An antibody aimed at this site on a Bacteroidales protein, annotated as a nuclear pore complex subunit, faces an awkward mix of chemistry. A helix crowded with aspartate and glutamate also carries arginines, and the loop beside it presents a phenylalanine. The binder has to accommodate both signs of charge and a greasy ring within one small area.

Every structure and effect described here is computed, with nothing measured in a lab.

Target sequence: MAKLLIMATDESPQIMFDPSRGILDVFGKSLPENINDFYSPLDQAVAKYVENPQPETTISFDLVYLNSASTKRILEIIYHFEKLYKSGAKVILNWYYDQFDEDMRDEGEDFARLTDLPVKMIEKLERL

Starting antibody Fv: VH: EVQLVESGGGLVQPKGSLKLSCATSGFTFSDAHMHWVRQAPGKDLEWVARIQNKNKNYATYYAASVKDRITISRDDSQSMLYLEMNSLRSEDTAMYYCVRRQKGESGIPEIFWGQGTTLTVSS VL: EIQMTQTTSSLSASLGDRVTISCRASQDIGKYVNWYQQQPDGAVKLLIYYTSYLESGVPSRFSGSGSGTDYSLTITNLEQEDIATYFCQQFYNRTWTFGGGTKLEIK

Modelled complex:
């Protein structure tokens, strides 16, 4: 399967999905105007990946802004990986949040509560 | 300058209703999470309610002590925060503070308190 | 809900003294603690955020520390303007709770 690379903008995150390595990285701000259009290619790529996955899959979110519409789309993508996890594959979701960003911490804890996927909460220390 | 000005307090009879207001200025209101915090005379500060910003779709949270009697709301077009209280009790007598919580430019939290408005529930 | 306990309700000290105000959480709250100063007139301002970080404009004689369930605010070289009530507050979750406050008086 081909890699999916979407470059960041001021309002949308960078996405790097490498199915050959089982790695998904999402970084930046998630405030896109057309949320479905932005996340649809990722949702489709993940849906295909879970049909023939790697033995280990690592998902990482490192977001500084996240609106509620993006949260819904991200949760739908996470549900594909939850199904993979429940089938016996190794899947880990890393949720990064800045030291002073309790909103982003709370988002990650919400995802952990809403799914059976193992979520690792990773605090990024502020470097002033 | 950031300003938070509470109003609408006063003397109310038990089982009555009241709506408190907080007029805000000097910041982008739609970016802020807003809170009400109260303090009964000579007592502790008590968190009452939170309403989240536009990006969080205005989700609301309430202290257990006031759930079902109190509604927090906001009007971003007028930069106004509200607290509607029903079935008032003597224990609702307090100074009510409007509190702004926002992520600042450098990621450092910005937290500001209003001066408060007094609600007295008499019998 | 997370309980925040300040067992000392009032404290007297002399100008120039060092005082420490304690705050205990009912569970580990991961350093998600703020400290507030409430003036006698009721005005409240933030002093310390995230256990130990000083708010802009707050004198360096204020400091915070702690981890797990135990947190403290320390004031050195007490000045007359430090007459106030000091509250700790957890923000570990969306539902805030405050300590009972410690009223500081200068002898």
């Amino acid at each position: 399967m081909a890699k999916l690379l979407i470059m960041a903008t001021d309002e949308s995150p960078q996405i790097m999905f490498d199915p050959s390595r089982g790695i998904l990285d999402v970084f930046g701000k998630s405030l896109p105007e057309n949320i479905n259009d932005f996340y649809s290619p990722l949702d489709q790529a993940v849906a295909k990946y879970v049909e023939n996955p790697q033995p280990e899959t690592t998902i990482s979110f490192d977001l500084v802004y996240l609106n509620s519409a993006s949260t819904k789309r991200i949760l739908e993508i996470i549900y594909h990986f939850e199904k993979l996890y429940k089938s016996g594959a190794k899947v880990i979701l890393n949720w990064y949040y800045d030291q002073f960003d309790e909103d982003m911490r709370d988002e990650g804890e919400d995802f952990a509560r809403l799914t059976d996927l193992p979520v690792k909460m990773i605090e990024k220390l502020e470097r002033l | 300058e950031v300003q938070l000005v509470e109003s609408g307090g006063g003397l109310v009879q038990p089982k009555g209703s009241l709506k408190l207001s907080c007029a805000t200025s000097g910041f982008t209101f739609s970016d802020a999470h807003m809170h009400w915090v109260r303090q009964a005379p000579g007592k502790d500060l008590e968190w009452v309610a939170r309403i989240q910003n536009k990006n969080k779709n205005y989700a609301t949270y309430y202290a257990a002590s006031v759930k079902d009697r109190i509604t927090i709301s906001r009007d971003d077009s007028q930069s106004m925060l509200y607290l509607e209280m029903n079935s008032l009790r003597s224990e609702d007598t307090a100074m009510y503070y409007c509190v702004r919580r926002q992520k600042g430019e450098s990621g450092i939290p910005e937290i500001f308190w209003g001066q408060g408005t007094t609600l007295t529930v008499s019998s | 809900e997370i309980q925040m306990t300040q067992t000392t309700s009032s404290l007297s000290a002399s100008l120039g003294d060092r005082v420490t105000i304690s705050c205990r959480a009912s569970q580990d709250i991961g350093k998600y603690v703020n400290w507030y100063q409430q003036q006698p007139d009721g005005a409240v301002k933030l002093l310390i955020y995230y256990t130990s970080y000083l708010e802009s404009g707050v004198p360096s004689r204020f400091s915070g520390s702690g981890s797990g369930t135990d947190y403290s605010l320390t004031i050195t070289n007490l000045e007359q303007e430090d007459i106030a009530t000091y509250f700790c507050q957890q923000f570990y979750n969306r539902t805030w709770t405050f300590g009972g406050g410690t009223k500081l008086e200068i002898k």

Numbering is sequential along each chain. Antibody residues are marked heavy or light, and all others belong to the target. Each design modifies the current lead, initially the starting Fv.

## Design 1: heavy 57

Heavy N57H is predicted to impair binding severely. Both asparagine and histidine only graze S68 from this CDR-H2 position, so the contacts do not explain the loss.

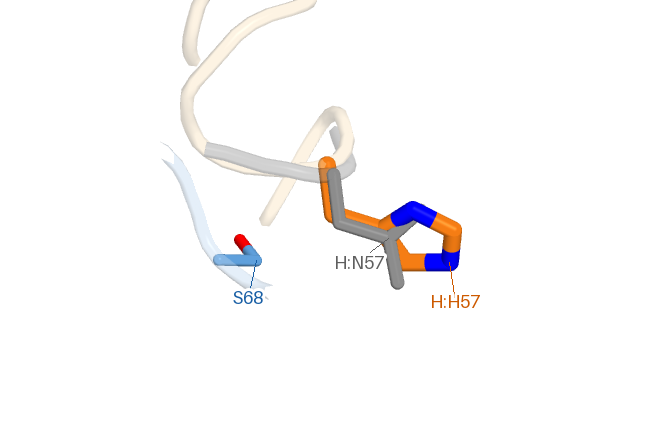
Heavy N57H near S68, with the old side chain gray, the new one orange and the target blue. Each close-up shows one of several predicted models, with close polar atoms joined by dashes; the discussion ignores those that don't recur across predictions.

## Design 2: heavy 106, light 32 and 92

With heavy S106N + light Y32H + light Y92N, predicted affinity increases, and this becomes the current lead. Light H32 still rests against R105 but trades hydrogen bonds to Y97 and E123 for one to that arginine. Light N92 loses a backbone hydrogen bond to R105, while heavy N106 just reaches E126. Smaller polar residues may fit better around R105, though no single mutation can take the credit.

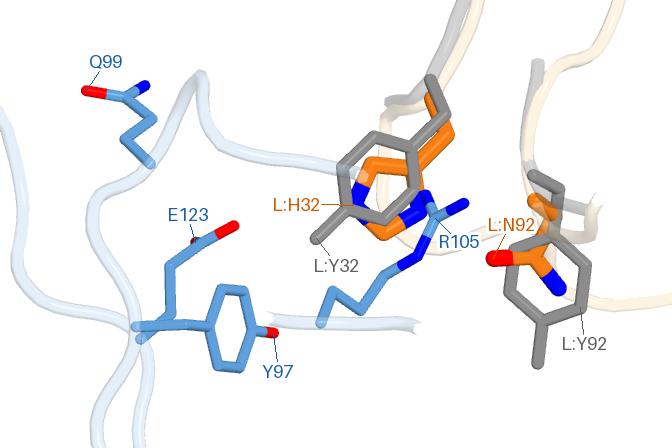
Light Y32H + Y92N with Y97, Q99, R105 and E123.

## Design 3: heavy 55

The predicted effect of heavy N55K is strongly negative. Asparagine nestles against N67 and hydrogen-bonds to the L66 backbone, whereas lysine keeps only the main-chain bond to S68. Heavy R50 also switches its salt bridge from D103 to D106. A long, charged side chain seems ill suited to this neutral loop.

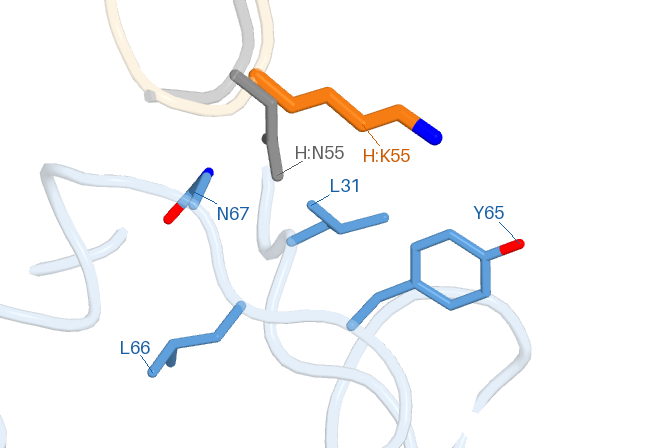
Heavy N55K with L31, Y65, L66 and N67.

## Design 4: heavy 103, light 32 and 53

Heavy K103W + light H32R + light Y53Q sharply decreases predicted affinity. The model cannot place this variant reliably, so its contacts are unknown. In the current lead, heavy K103 pairs with D101 and bonds to the V64 backbone, light H32 touches R105, and light Y53 lies against F100. Losing the salt bridge, putting arginine beside arginine or removing the ring could each contribute.

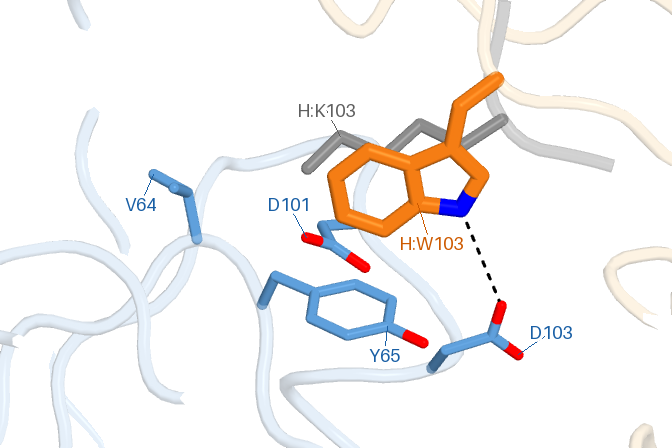
Heavy K103W with V64, Y65, D101 and D103.

## Design 5: light 53

Light Y53K is predicted to impair binding. Lysine still touches F100 and gains a salt bridge to E126, while losing tyrosine's hydrogen bond to Q99. The new charge pair probably cannot make up for an aromatic ring against F100.

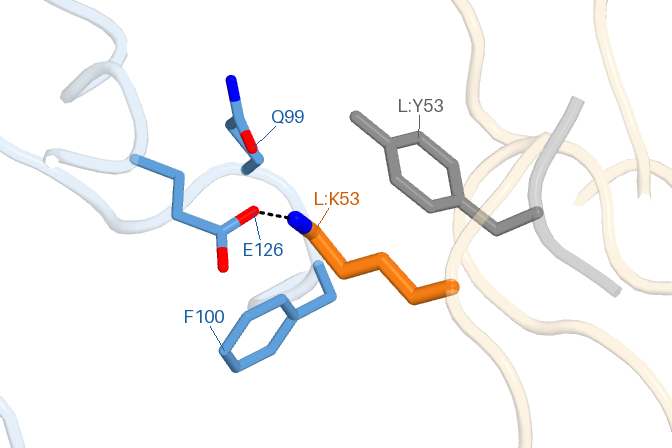
Light Y53K with Q99, F100 and E126.

## Design 6: light 91

For light F91S the predicted effect is positive, and the mutation joins the current lead. Phenylalanine in this CDR-L3 position presses a nonpolar ring against E102. Serine offers that glutamate a hydrogen bond instead and keeps the backbone bond to R105. A small hydroxyl is plausibly the better neighbour for a carboxylate.

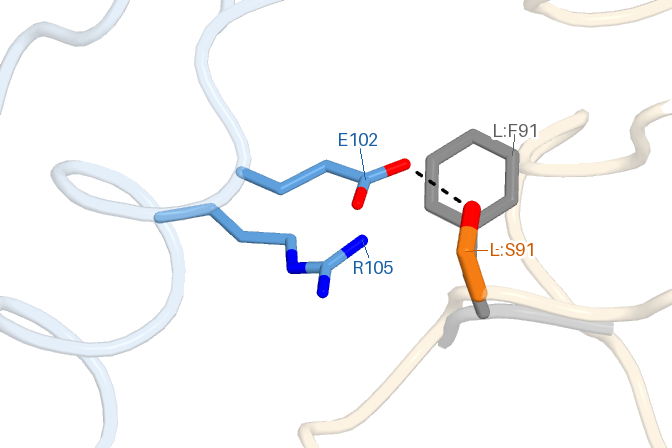
Light F91S with E102 and R105.

## Design 7: heavy 107

Heavy G107M leaves predicted affinity about the same and is not kept. Glycine in CDR-H3 only skims F100 and D101, while methionine settles against V64, D98 and D101. The added contact brings no clear benefit.

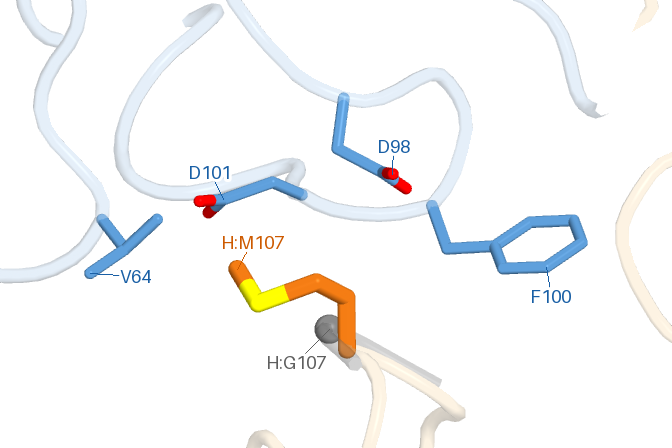
Heavy G107M with V64, D98, F100 and D101.

## Design 8: heavy 50

The predicted effect of heavy R50Y is roughly neutral, so the current lead stands. Tyrosine gives up the salt bridge to D103 and finds no stable partner. That bridge appears dispensable, even on so acidic a surface.

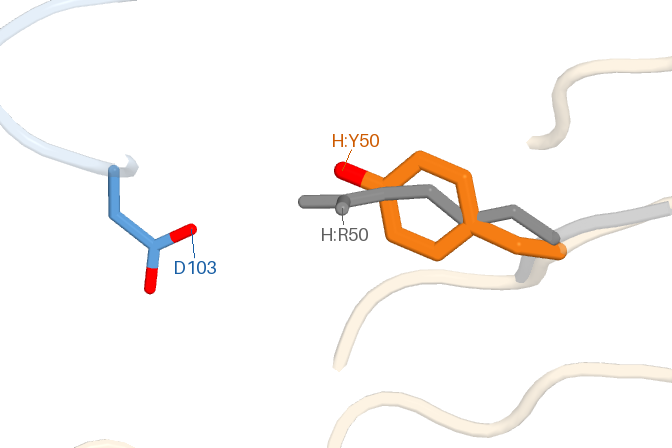
Heavy R50Y with D103.

## Design 9: light 92 and 93

Predicted affinity decreases with light N92Y + N93T. The restored tyrosine makes the same backbone bond to R105 as asparagine, and threonine loses a faint contact with D106. Heavy N55 also loses a hydrogen bond to S68. These small shifts do not reveal which mutation is responsible.

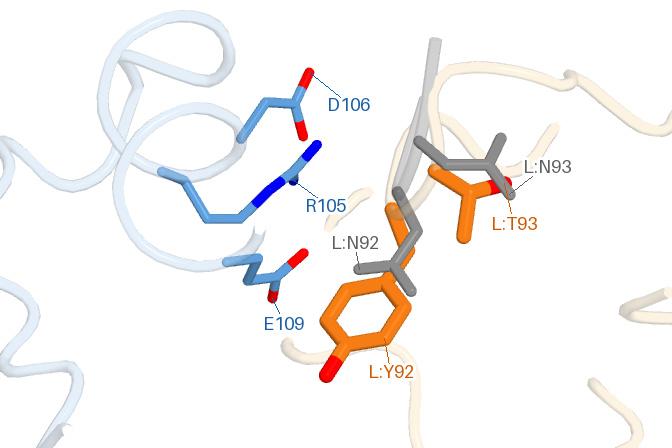
Light N92Y + N93T with R105, D106 and E109.

## Design 10: heavy 107, light 55

Heavy G107L + light E55S is predicted to improve binding, and both mutations enter the current lead. Leucine reaches V64 and D98, which glycine does not. Light 55 has no stable target contact before or after, but removing its negative charge may ease repulsion from the acidic target. Since methionine at heavy 107 makes similar contacts without a gain, leucine's packing cannot be assumed to be the cause.

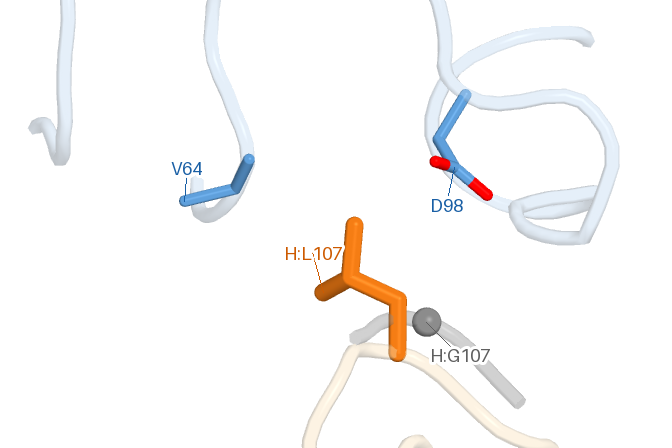
Heavy G107L with V64 and D98.

## Design 11: heavy 55, light 50 and 53

Heavy N55S + light Y50R + light Y53F has a negative predicted effect. Serine holds on to N67 and S68 but loses L31. Light R50 replaces tyrosine's packing and hydrogen bond at E123 with a salt bridge, and bonds to the Q99 backbone. Light F53 keeps F100 and adds L128. The lost packing may outweigh these gains, but the mutations cannot be separated.

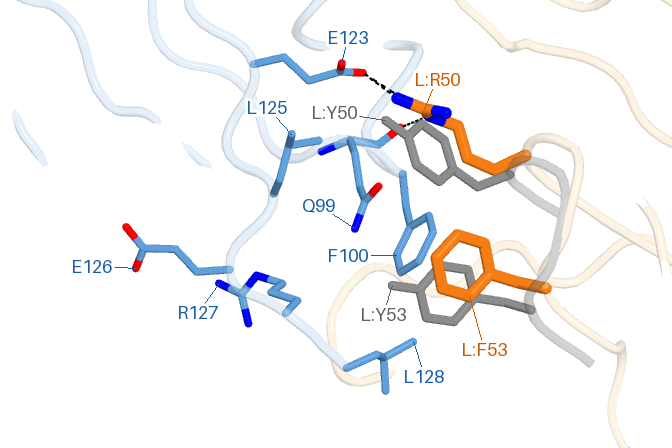
Light Y50R + Y53F with nearby residues including Q99, F100, E123 and L128.

## Design 12: light 92

Predicted affinity is essentially unchanged by light N92G, which is not carried forward. Asparagine now only brushes R105, D106 and E109, and glycine still brushes the first two. The amide apparently contributes little.

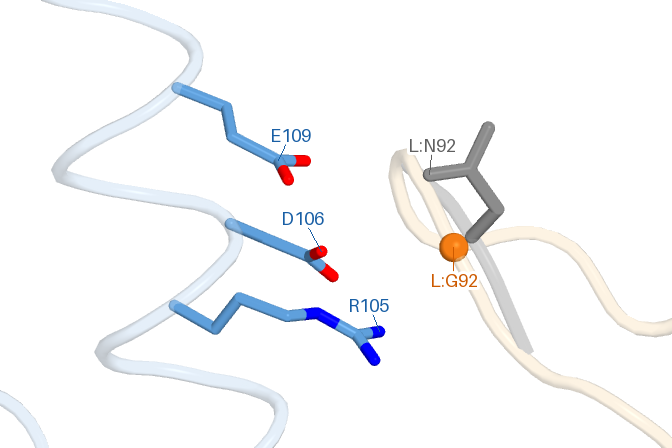
Light N92G with R105, D106 and E109.

## Design 13: a charge at light 92

Light N92E is predicted to impair binding. In place of asparagine's glancing contacts, glutamate forms a salt bridge and a backbone bond with R105, but it also sits close to E109. Repulsion from that acid likely outweighs the attraction.

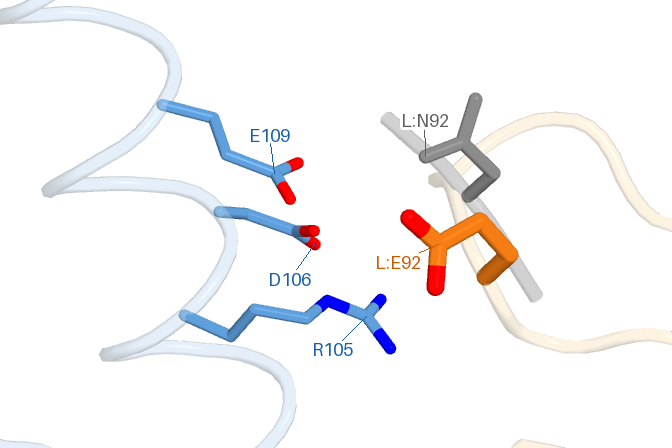
Light N92E with R105, D106 and E109.

## Design 14: proline at heavy 55

With heavy N55P, predicted affinity decreases. The main-chain bond to S68 survives, but packing against L31 and N67 disappears. Lysine and serine also preserve that bond, suggesting that asparagine's value lies in its side-chain fit.

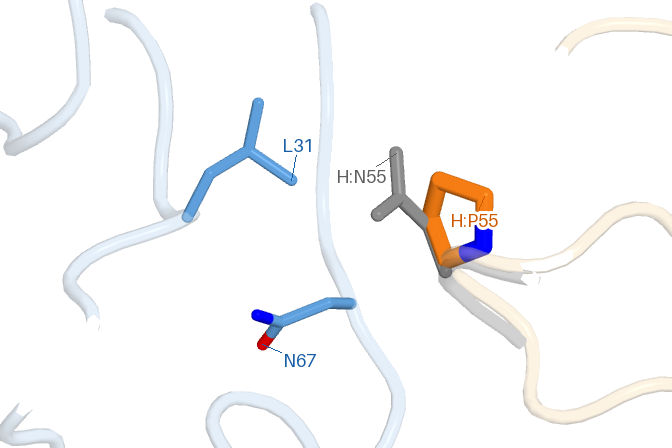
Heavy N55P with L31 and N67.

## Design 15: light 32 and 91

Light H32R + S91H is predicted to impair binding greatly. Arginine drops histidine's hydrogen bond to E123 and brings positive charge next to R105. Light H91 still bonds to E102 but loses serine's bonds to R105. Both repulsion and crowding around this target arginine are plausible causes.

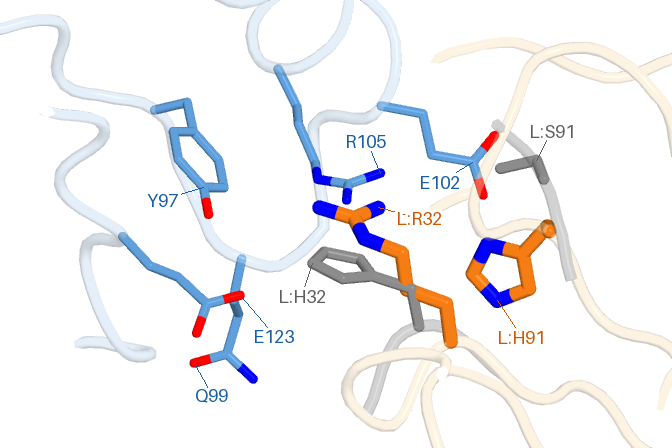
Light H32R + S91H with Y97, Q99, E102, R105 and E123.

## Design 16: light 53, 91 and 94

The predicted effect of light Y53T + S91E + R94N is strongly negative. No reliable binding geometry emerges, so only the old contacts offer clues. Threonine removes a ring from F100, glutamate puts an acid where serine bonds to E102, and asparagine cannot reproduce arginine's salt bridges to E107 and D110. Any of these could be costly.

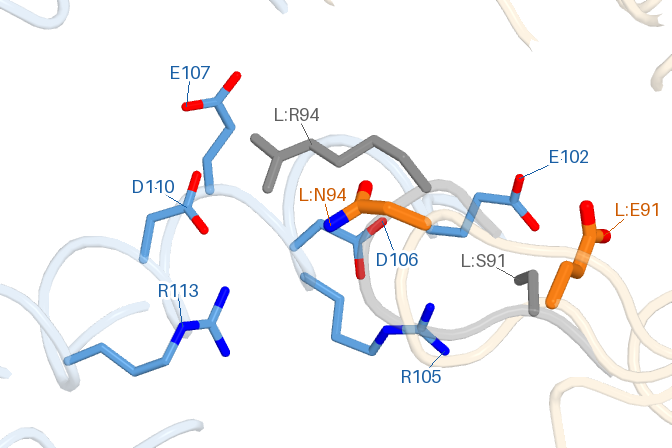
Light R94N + S91E laid onto the current lead's pose, with E102, R105, D106, E107, D110 and R113.

## What the target wants

Design 10 is the best overall, with a confidently modelled interface and far better predicted binding than the start. It carries heavy S106N + G107L and light Y32H + E55S + F91S + Y92N.

Final sequence: VH: EVQLVESGGGLVQPKGSLKLSCATSGFTFSDAHMHWVRQAPGKDLEWVARIQNKNKNYATYYAASVKDRITISRDDSQSMLYLEMNSLRSEDTAMYYCVRRQKGENLIPEIFWGQGTTLTVSS VL: EIQMTQTTSSLSASLGDRVTISCRASQDIGKHVNWYQQQPDGAVKLLIYYTSYLSSGVPSRFSGSGSGTDYSLTITNLEQEDIATYFCQQSNNRTWTFGGGTKLEIK

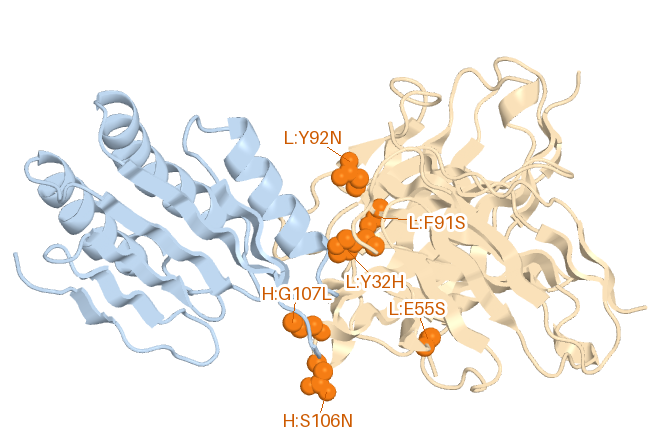
The final complex, with the target pale blue, the binder pale orange and side chains that differ from the start as orange spheres.

The predictions favor a small hydrogen-bonding residue at light 91, facing E102 and R105, the only gain traced to a single mutation. Nearby, they favor histidine at light 32 and a small neutral residue at light 92. Asparagine suits heavy 55, against L31 and N67, and is much preferred to histidine at heavy 57.

In the modelled interface, heavy K56, R101 and K103 and light R94 pair with the acids E107, E102, D101 and D110, though none is tested alone. Light Y49, Y50 and Y53 and heavy P109 surround F100. Leucine at heavy 107 is favored together with serine at light 55.

The predictions argue against lysine at light 53, an acid at light 92 and, less certainly, arginine at light 32. A new salt bridge is not enough on this surface: a charge also has to suit its partner's neighbours and be worth the packing it replaces.